The target is a bacterial alpha/beta fold hydrolase.

Target sequence: MTNLNTTMHKTIKIVRVAWPFGHGLDIFYREAGSKNAPTILLLHGFPTSSHMFRNLIPALADEFHLIAPDYPGFGASSMPKVDEFEYSFDKLADIVEKLTIKLDLQQYFLYVMDYGAPVGYRLASKYPNKVLGRVFKLGDPPKSPLKKGDFEYGSPLF

Starting minibinder sequence: MEDFEIEISEEEYEKITTPDAALEFLVKKLEESKKSGKESKTKKIEKAKAYINLFAKKFPGSEEYIKEAEKLVKEIL

The predicted pose of the binder on its target:
């Protein structure tokens, strides 16, 4: 059975989130999978971007709704001047949370790479009712896509 | 704050690797936008700027591209 609606799933989007200085921040994000599936928020490491998830996203899109933003100052998102934006993990996490609100993400799992963990930790600490857990792969680096069961081994605590 | 969103398929985004390809995509989006009566001219311009900036980050020396793209926005919208 062929369903053209299931092929609309790897998109690039930019939305504006509110910020006190200037006109807001334009946040680039990658999106895939059904919006009705459980959501995984993919948090890139430092100094990379959501591009690092380019192979993981299609591997998971059949089962999950995937959102992979670029933080301000990274990738294709806004690059505010330092007098307009404090480049701290606290403020980066605040922007990611504003994005999740804009996208109406009520609850989500986190997938974090090495230096993405400080942002993920802050989201889990500040919004414990929204962060359901952390996704990671058990054992060796994956040779197959992550499975939904892999999420039950994680914790939002970092 | 005003509603604002742009979208492009990942396949199309990845294929746009030169200033000329980005300008061609922009013209297509501007012509589509021109035909729509659903958004204000101000919002159409802001969305166009977002596409311009999106691709400018993919090219070294993007100042000429940006200038040409902004000229196209004025000419078409």

All structures and effects on binding described here came from a prediction model, not from laboratory measurement.

The first candidate carried I6W/E10Q, and the predicted verdict was greatly reduced binding. In the template, meaning the best design so far, Ile6 in the binder's strand lay against target Ile14 and hydrogen-bonded to it backbone to backbone. Binder Glu10, in the first helix, made a backbone hydrogen bond with target Lys10 and a salt bridge with target Arg30. The candidate could not be placed reliably, perhaps because tryptophan was too bulky or glutamine lacked the charge. The starting design remained the template.

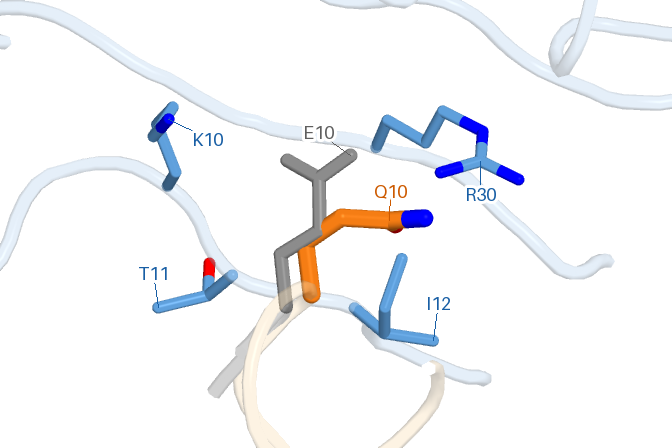
E10Q is laid onto the template's pose near target Lys10, Ile12 and Arg30, with the old side chain gray, the new one orange and the target's residues blue. The close-ups each come from a single predicted structure, whose polar contacts are dashed; the text follows the consensus of the predictions, so the two can differ.

The E5P/I8L/E14V/E46A edits severely compromised predicted affinity, leaving no dependable model of the complex. Binder Glu5 and Glu46 had formed salt bridges with target Lys13 and Arg16, respectively, while Ile8 had paired with target Ile12 and Glu14 had grazed target Arg30. Proline lacks a backbone amide hydrogen and may have distorted the strand, although any of these edits could have contributed.

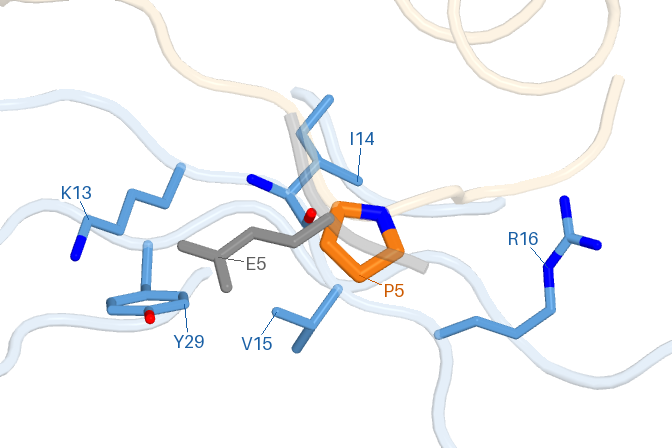
E5P is laid onto the template's pose beside target Lys13, Val15 and Arg16.

Upon F4I/E10D/E14D/E46R, the complex was predicted to form far less readily, and its geometry became uncertain. Binder Phe4 had rested on target Val15 and Arg16. Arginine at position 46, in the third helix, put a positive charge where glutamate had attracted that same Arg16, and the shorter Asp10 may have struggled to reach target Arg30.

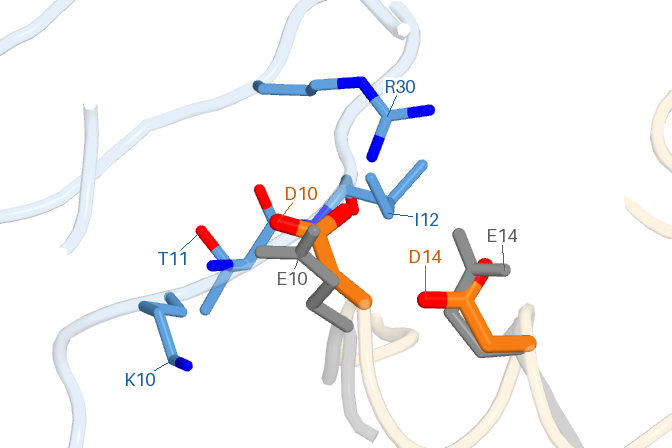
E10D and E14D are laid onto the template's pose near target Lys10, Ile12 and Arg30.

Predicted binding after M1N/K57E was much weaker, with no trustworthy placement of the binder. Its Met1 had made no lasting contact, but Lys57, in the third helix, had hydrogen-bonded to the backbone of Ala76 and Ser77 in a target loop. Lysine can donate hydrogen bonds to backbone carbonyls and glutamate cannot, which made K57E the likelier cause.

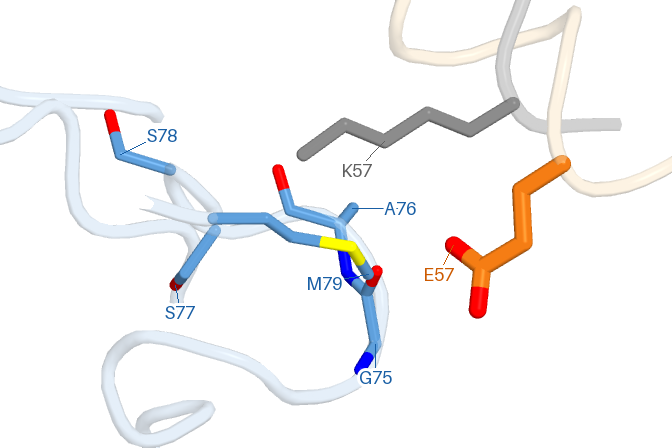
K57E is shown beside the target loop from Gly75 to Met79.

Against the target, I6V/I8F/Y13L/E32L made for a far worse predicted binder, whose position was unresolved. Binder Ile6 had covered target Ile14, and Ile8 and Tyr13 had both leaned on target Ile12, whereas Glu32 lay away from the interface. The replacements were all hydrophobic, so the result suggested that shape mattered on this patch as well as nonpolar character.

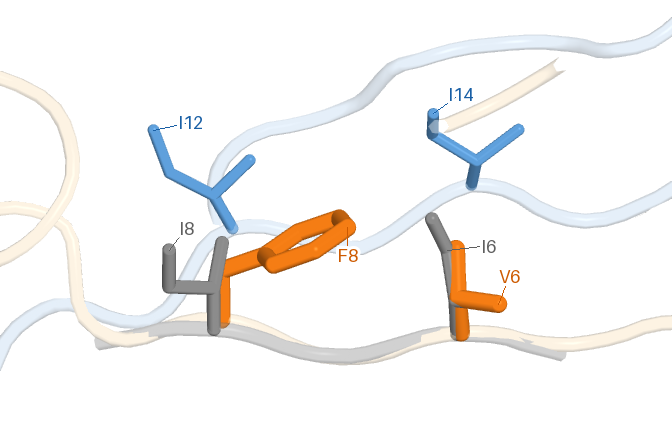
I6V and I8F are shown with target Ile12 and Ile14.

The effect of I8L/L54I was to lower predicted affinity. Binder Leu8 preserved the backbone hydrogen bond and packing with target Ile12. In the third helix, however, Leu54 had touched both Ile14 and Phe28 of the target, and Ile54 reached only Ile14. Isoleucine branches closer to the backbone, which may have cost it the aromatic contact. New contacts from binder Met1 to target Arg16 and Ala18 did not compensate, and the template was unchanged.

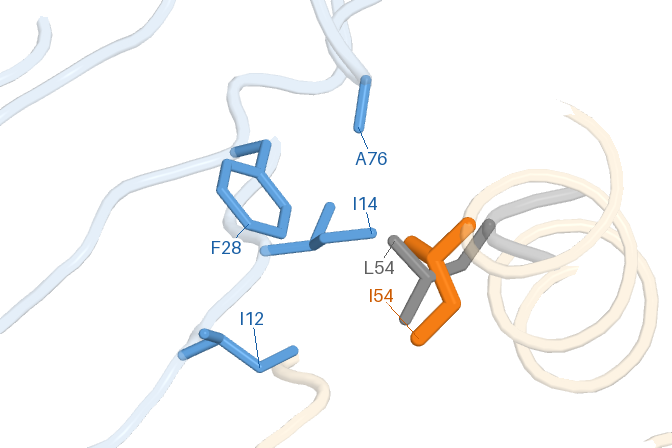
L54I is shown among target Ile12, Ile14, Phe28 and Ala76.

The verdict on I6W/E10Y was sharply reduced binding in the model, which settled on no clear arrangement. Tryptophan again replaced the compact isoleucine facing target Ile14, and tyrosine removed the charge that had paired with target Arg30. Because both tryptophan candidates also lost binder Glu10, the two effects could not be separated.

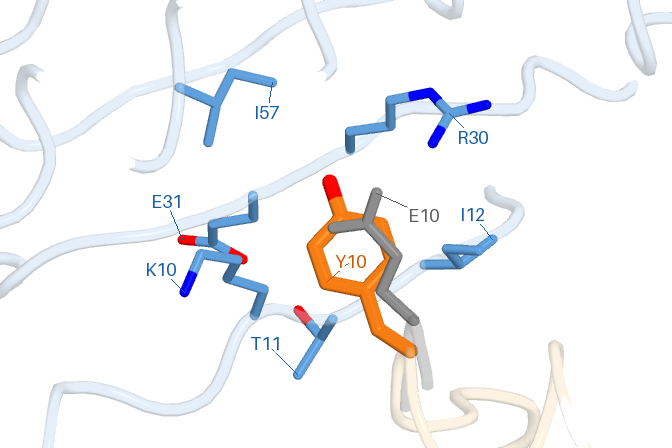
E10Y is shown near target Lys10, Ile12 and Arg30.

The I6F/E46D pair heavily compromised computed affinity. Binder Phe6 retained the backbone bond and packing with target Ile14, and Asp46 still bridged to target Arg16. Backbone-directed hydrogen bonds even appeared from binder Phe4 to target Arg16 and from binder Lys57 to target Gly75. Yet binder Leu54 lost target Ile14, and the salt bridge from binder Glu5 to target Lys13 disappeared. The larger ring may have disturbed the packing around Ile14, though the contacts hardly explained so large a drop.

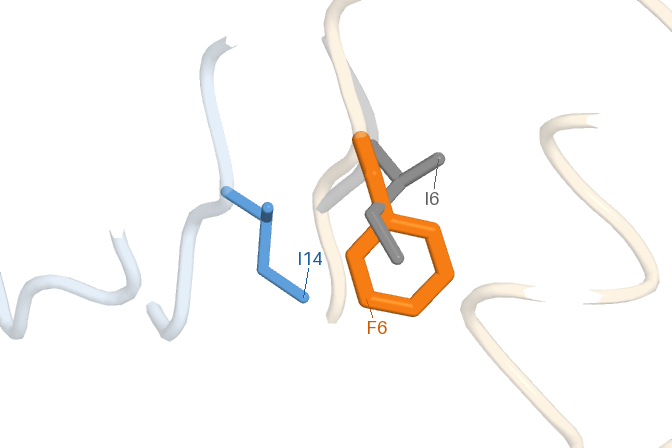
I6F is shown against target Ile14.

Upon E5P/L54D, the modelled complex formed much less readily and had no well-defined structure. Proline again interrupted the binder's strand opposite target Lys13 and Val15. Aspartate put a charge where leucine had met target Ile14 and Phe28, and burying a carboxylate against nonpolar side chains is usually costly.

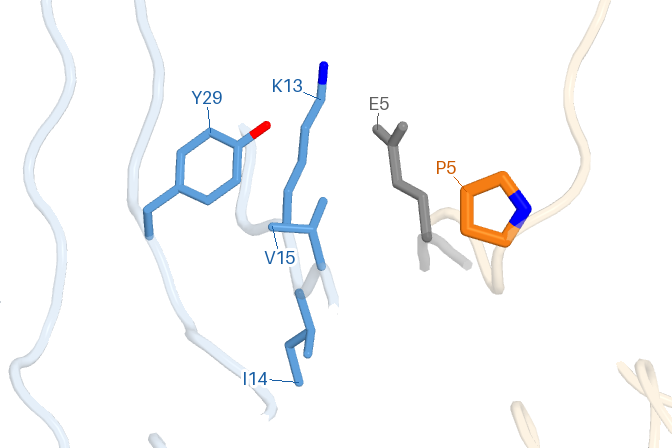
E5P is laid onto the template's pose near target Lys13, Ile14 and Val15.

Binding after E14K/L54A was predicted to be far weaker, and the binder's location was again uncertain. Alanine was probably too small to span target Ile14 and Phe28 as leucine had. Lysine at position 14 also brought a positive charge close to target Arg30, so lost packing and repulsion were both plausible.

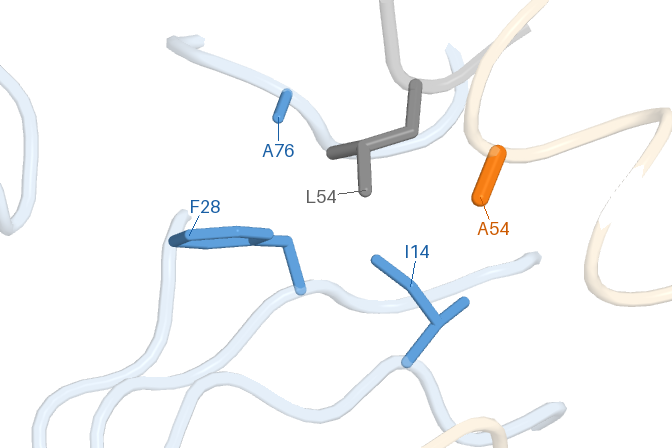
L54A is shown with target Ile14, Phe28 and Ala76.

In the prediction, F4Y/E5N/S9D/K57M made for a much worse binder. Tyr4 gained hydrogen bonds to target Arg16 and Asp26 but left Val15. Asn5 kept its contact with target Val15 without the salt bridge to Lys13, and Asp9, like the serine before it, only skimmed the target. Met57 merely brushed the target loop that lysine had hydrogen-bonded, consistent with a need for a donor there.

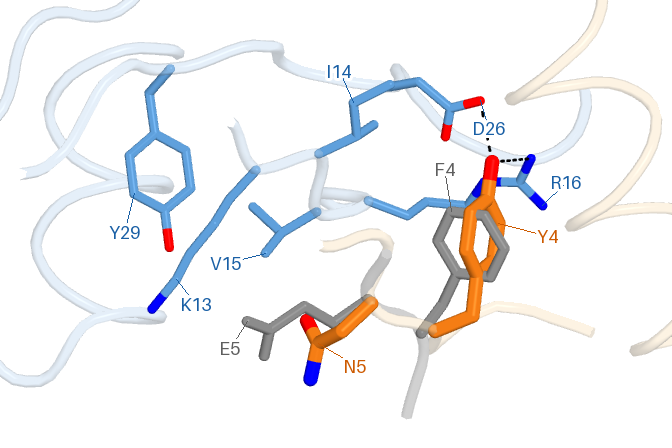
F4Y and E5N are shown with target Lys13, Val15, Arg16 and Asp26.

Introducing M1T/F4Y/E5D/I6L lowered the expected affinity. Binder Tyr4 again hydrogen-bonded to target Arg16 and Asp26, Leu6 kept isoleucine's contacts with target Ile14, and Thr1 stayed clear of the target. The shorter Asp5 lost the bridge to target Lys13 and scarcely reached Val15. Tyrosine's added hydrogen bonds had thus not been enough to improve either candidate that carried it.

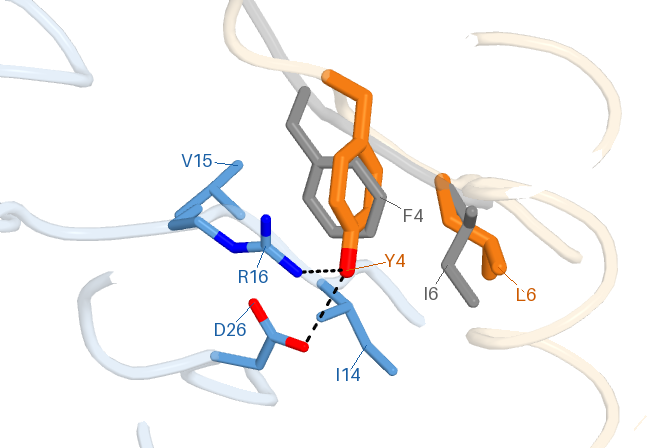
F4Y and I6L are shown with target Ile14, Val15, Arg16 and Asp26.

The computed verdict on E5W/I8Y/E10D/E46Y was greatly reduced binding, with no credible docked structure. Aromatic rings replaced the glutamates that had paired with target Lys13 and Arg16 and the isoleucine on target Ile12, while the acid facing target Arg30 was shortened. Crowding and lost charge pairing could both have contributed.

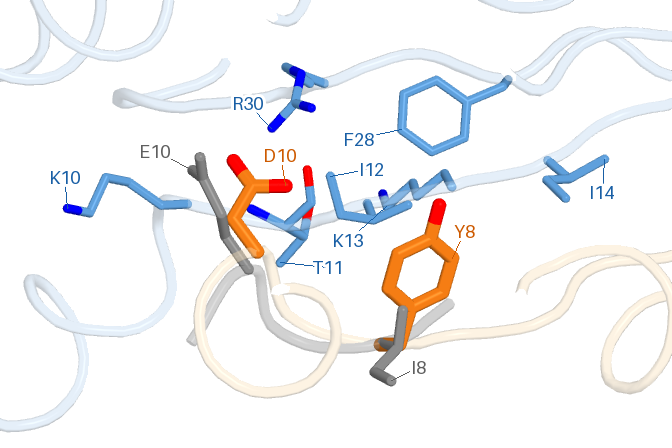
E10D and I8Y are laid onto the template's pose near target Lys10, Ile12, Phe28 and Arg30.

The M1K/E2H/E7D/S9F edits badly compromised predicted affinity and left the binding mode undetermined. The binder's first two residues had made no persistent contact, so suspicion fell on its strand. There, aspartate shortened the side chain lying on target Thr11 and Lys13, and phenylalanine added bulk where serine had just grazed target Lys10 and Thr11.

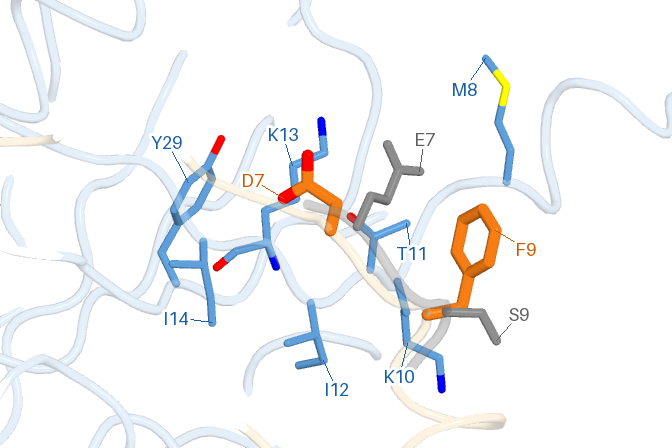
E7D and S9F are laid onto the template's pose near target Lys10, Thr11 and Lys13.

Upon F4M/K29Q, the complex was predicted to form more readily. Binder Met4 gave up phenylalanine's contact with target Val15, stayed against Arg16 and gained a backbone hydrogen bond to it. Binder Leu54 also reached target Ile12, although Glu5 lost its bridge to target Lys13 and Glu7 left target Thr11. Flexible methionine may have let the strands pair more fully, but the same backbone bond had appeared with I6F/E46D and could not alone explain the gain. Gln29, in the second helix, made no steady contact, and its share was unknown. This candidate became the template.

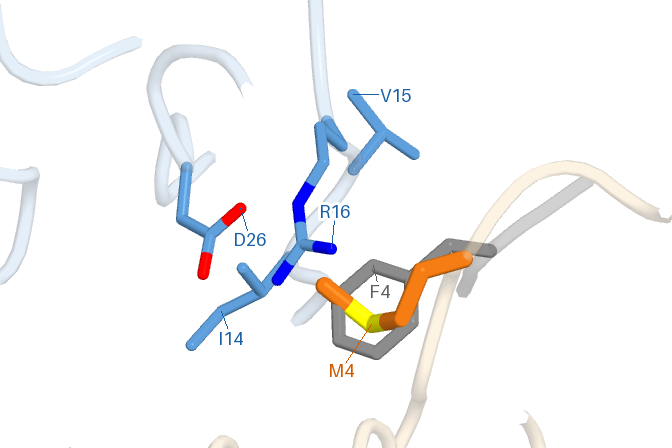
F4M is shown with target Val15, Arg16 and Asp26.

Modelled binding after S9G/K43Q/A50V/Y51L was stronger than that of the new template. In the binder's third helix, Ala50 had only grazed target Ile14, whereas the larger Val50 packed against it, plausibly filling a gap. Gly9 remained at the margin near target Lys10 and Thr11, and positions 43 and 51 stayed off the interface. Binder Tyr13 gained target Phe28, and Glu7 and Glu10 gained target Thr11, while Glu5 left target Val15 and Leu54 left target Ile12. No edit could be credited alone, and all four passed into the next template.

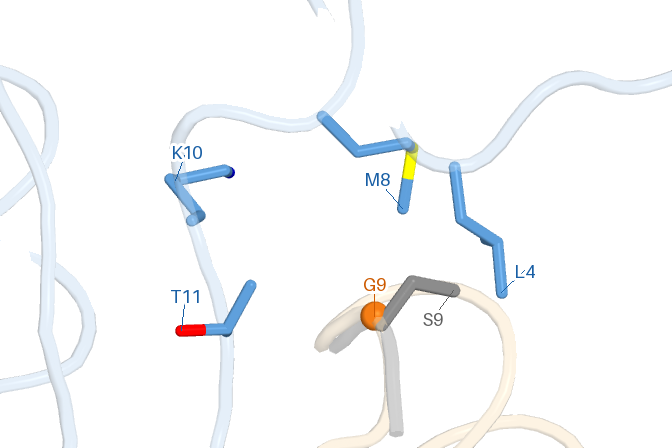
S9G is shown near target Met8, Lys10 and Thr11.

Against this target, Y13F/E14D/V50I/L54I made for a far worse binder in the model. Binder Phe13 kept target Ile12, and Ile50 and Ile54 both touched target Ile14, but positions 13 and 54 each lost target Phe28. Asp14 no longer grazed target Arg30, and binder Lys57 lost its hydrogen bond to target Ser77. Both candidates with L54I had now lost contact with Phe28, suggesting that this ring was worth covering. The edits were not kept.

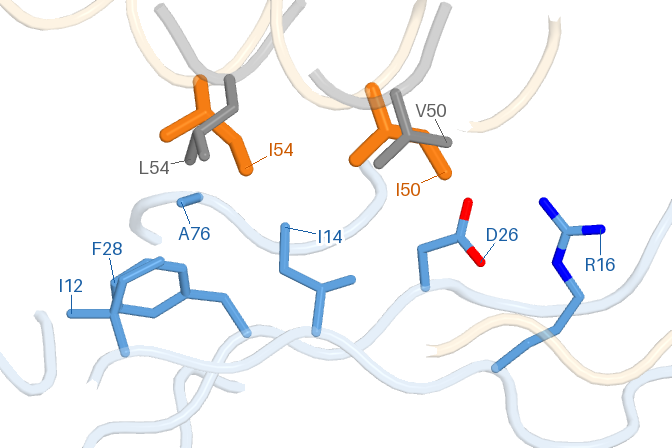
L54I and V50I are shown with target Ile12, Ile14 and Phe28.

The G9P/E39S edits kept predicted affinity about the same. Binder Pro9, like glycine, only brushed target Lys10 and Thr11, and loop position 39 made no stable contact before or after. Proline was probably tolerated because this site lay at the end of the strand, just before the helix, whereas position 5 lay within the paired stretch. The template was retained.

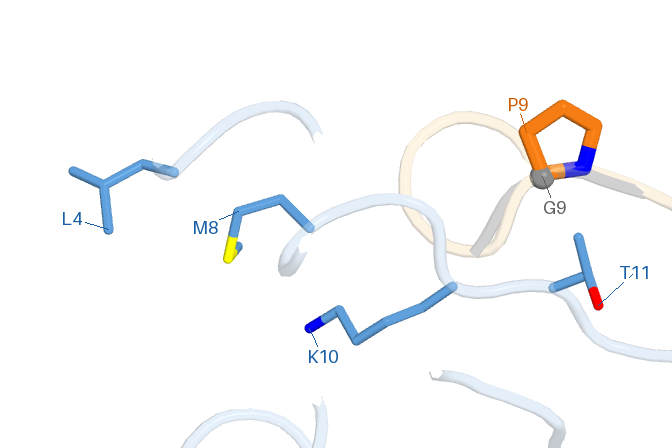
G9P is shown near target Met8, Lys10 and Thr11.

The best design overall therefore carried F4M/S9G/K29Q/K43Q/A50V/Y51L. It was predicted to bind far better than the starting design, with a confidently modelled interface.

Final sequence: MEDMEIEIGEEEYEKITTPDAALEFLVKQLEESKKSGKESKTQKIEKAKVLINLFAKKFPGSEEYIKEAEKLVKEIL

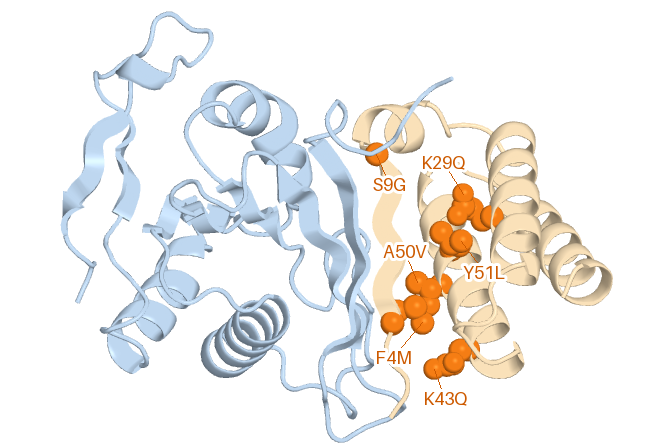
The whole final complex is shown with the target pale blue, the binder pale orange and the side chains that differ from the start as orange spheres.

For this target, the predictions favored a binder that paired with an exposed strand, with backbone hydrogen bonds from binder Met4, Ile6, Ile8 and Glu10 to target Arg16, Ile14, Ile12 and Lys10, respectively. Alongside that pairing, they favored closely fitted hydrophobic side chains: isoleucine at positions 6 and 8, Tyr13 over target Ile12 and Phe28, Val50 on target Ile14, and Leu54 spanning Ile14 and Phe28. Flexible methionine suited position 4, and position 9 accepted glycine or proline.

Around this core, the models favored glutamate at position 10 for target Arg30 and a hydrogen-bond donor, Lys57, for the backbone of target Gly75, Ala76 and Ser77. The final model also held salt bridges from binder Glu7 to target Lys13 and from binder Asp3 to target Lys102, while the original bridges from Glu5 and Glu46 were absent. Since edits always came in groups, the cautions are inferences, but the predictions argued against aromatic rings at positions 6 and 8, proline at position 5, shortening or neutralizing Glu10, replacing Lys57, and any side chain at position 54 that was charged or unable to reach target Phe28.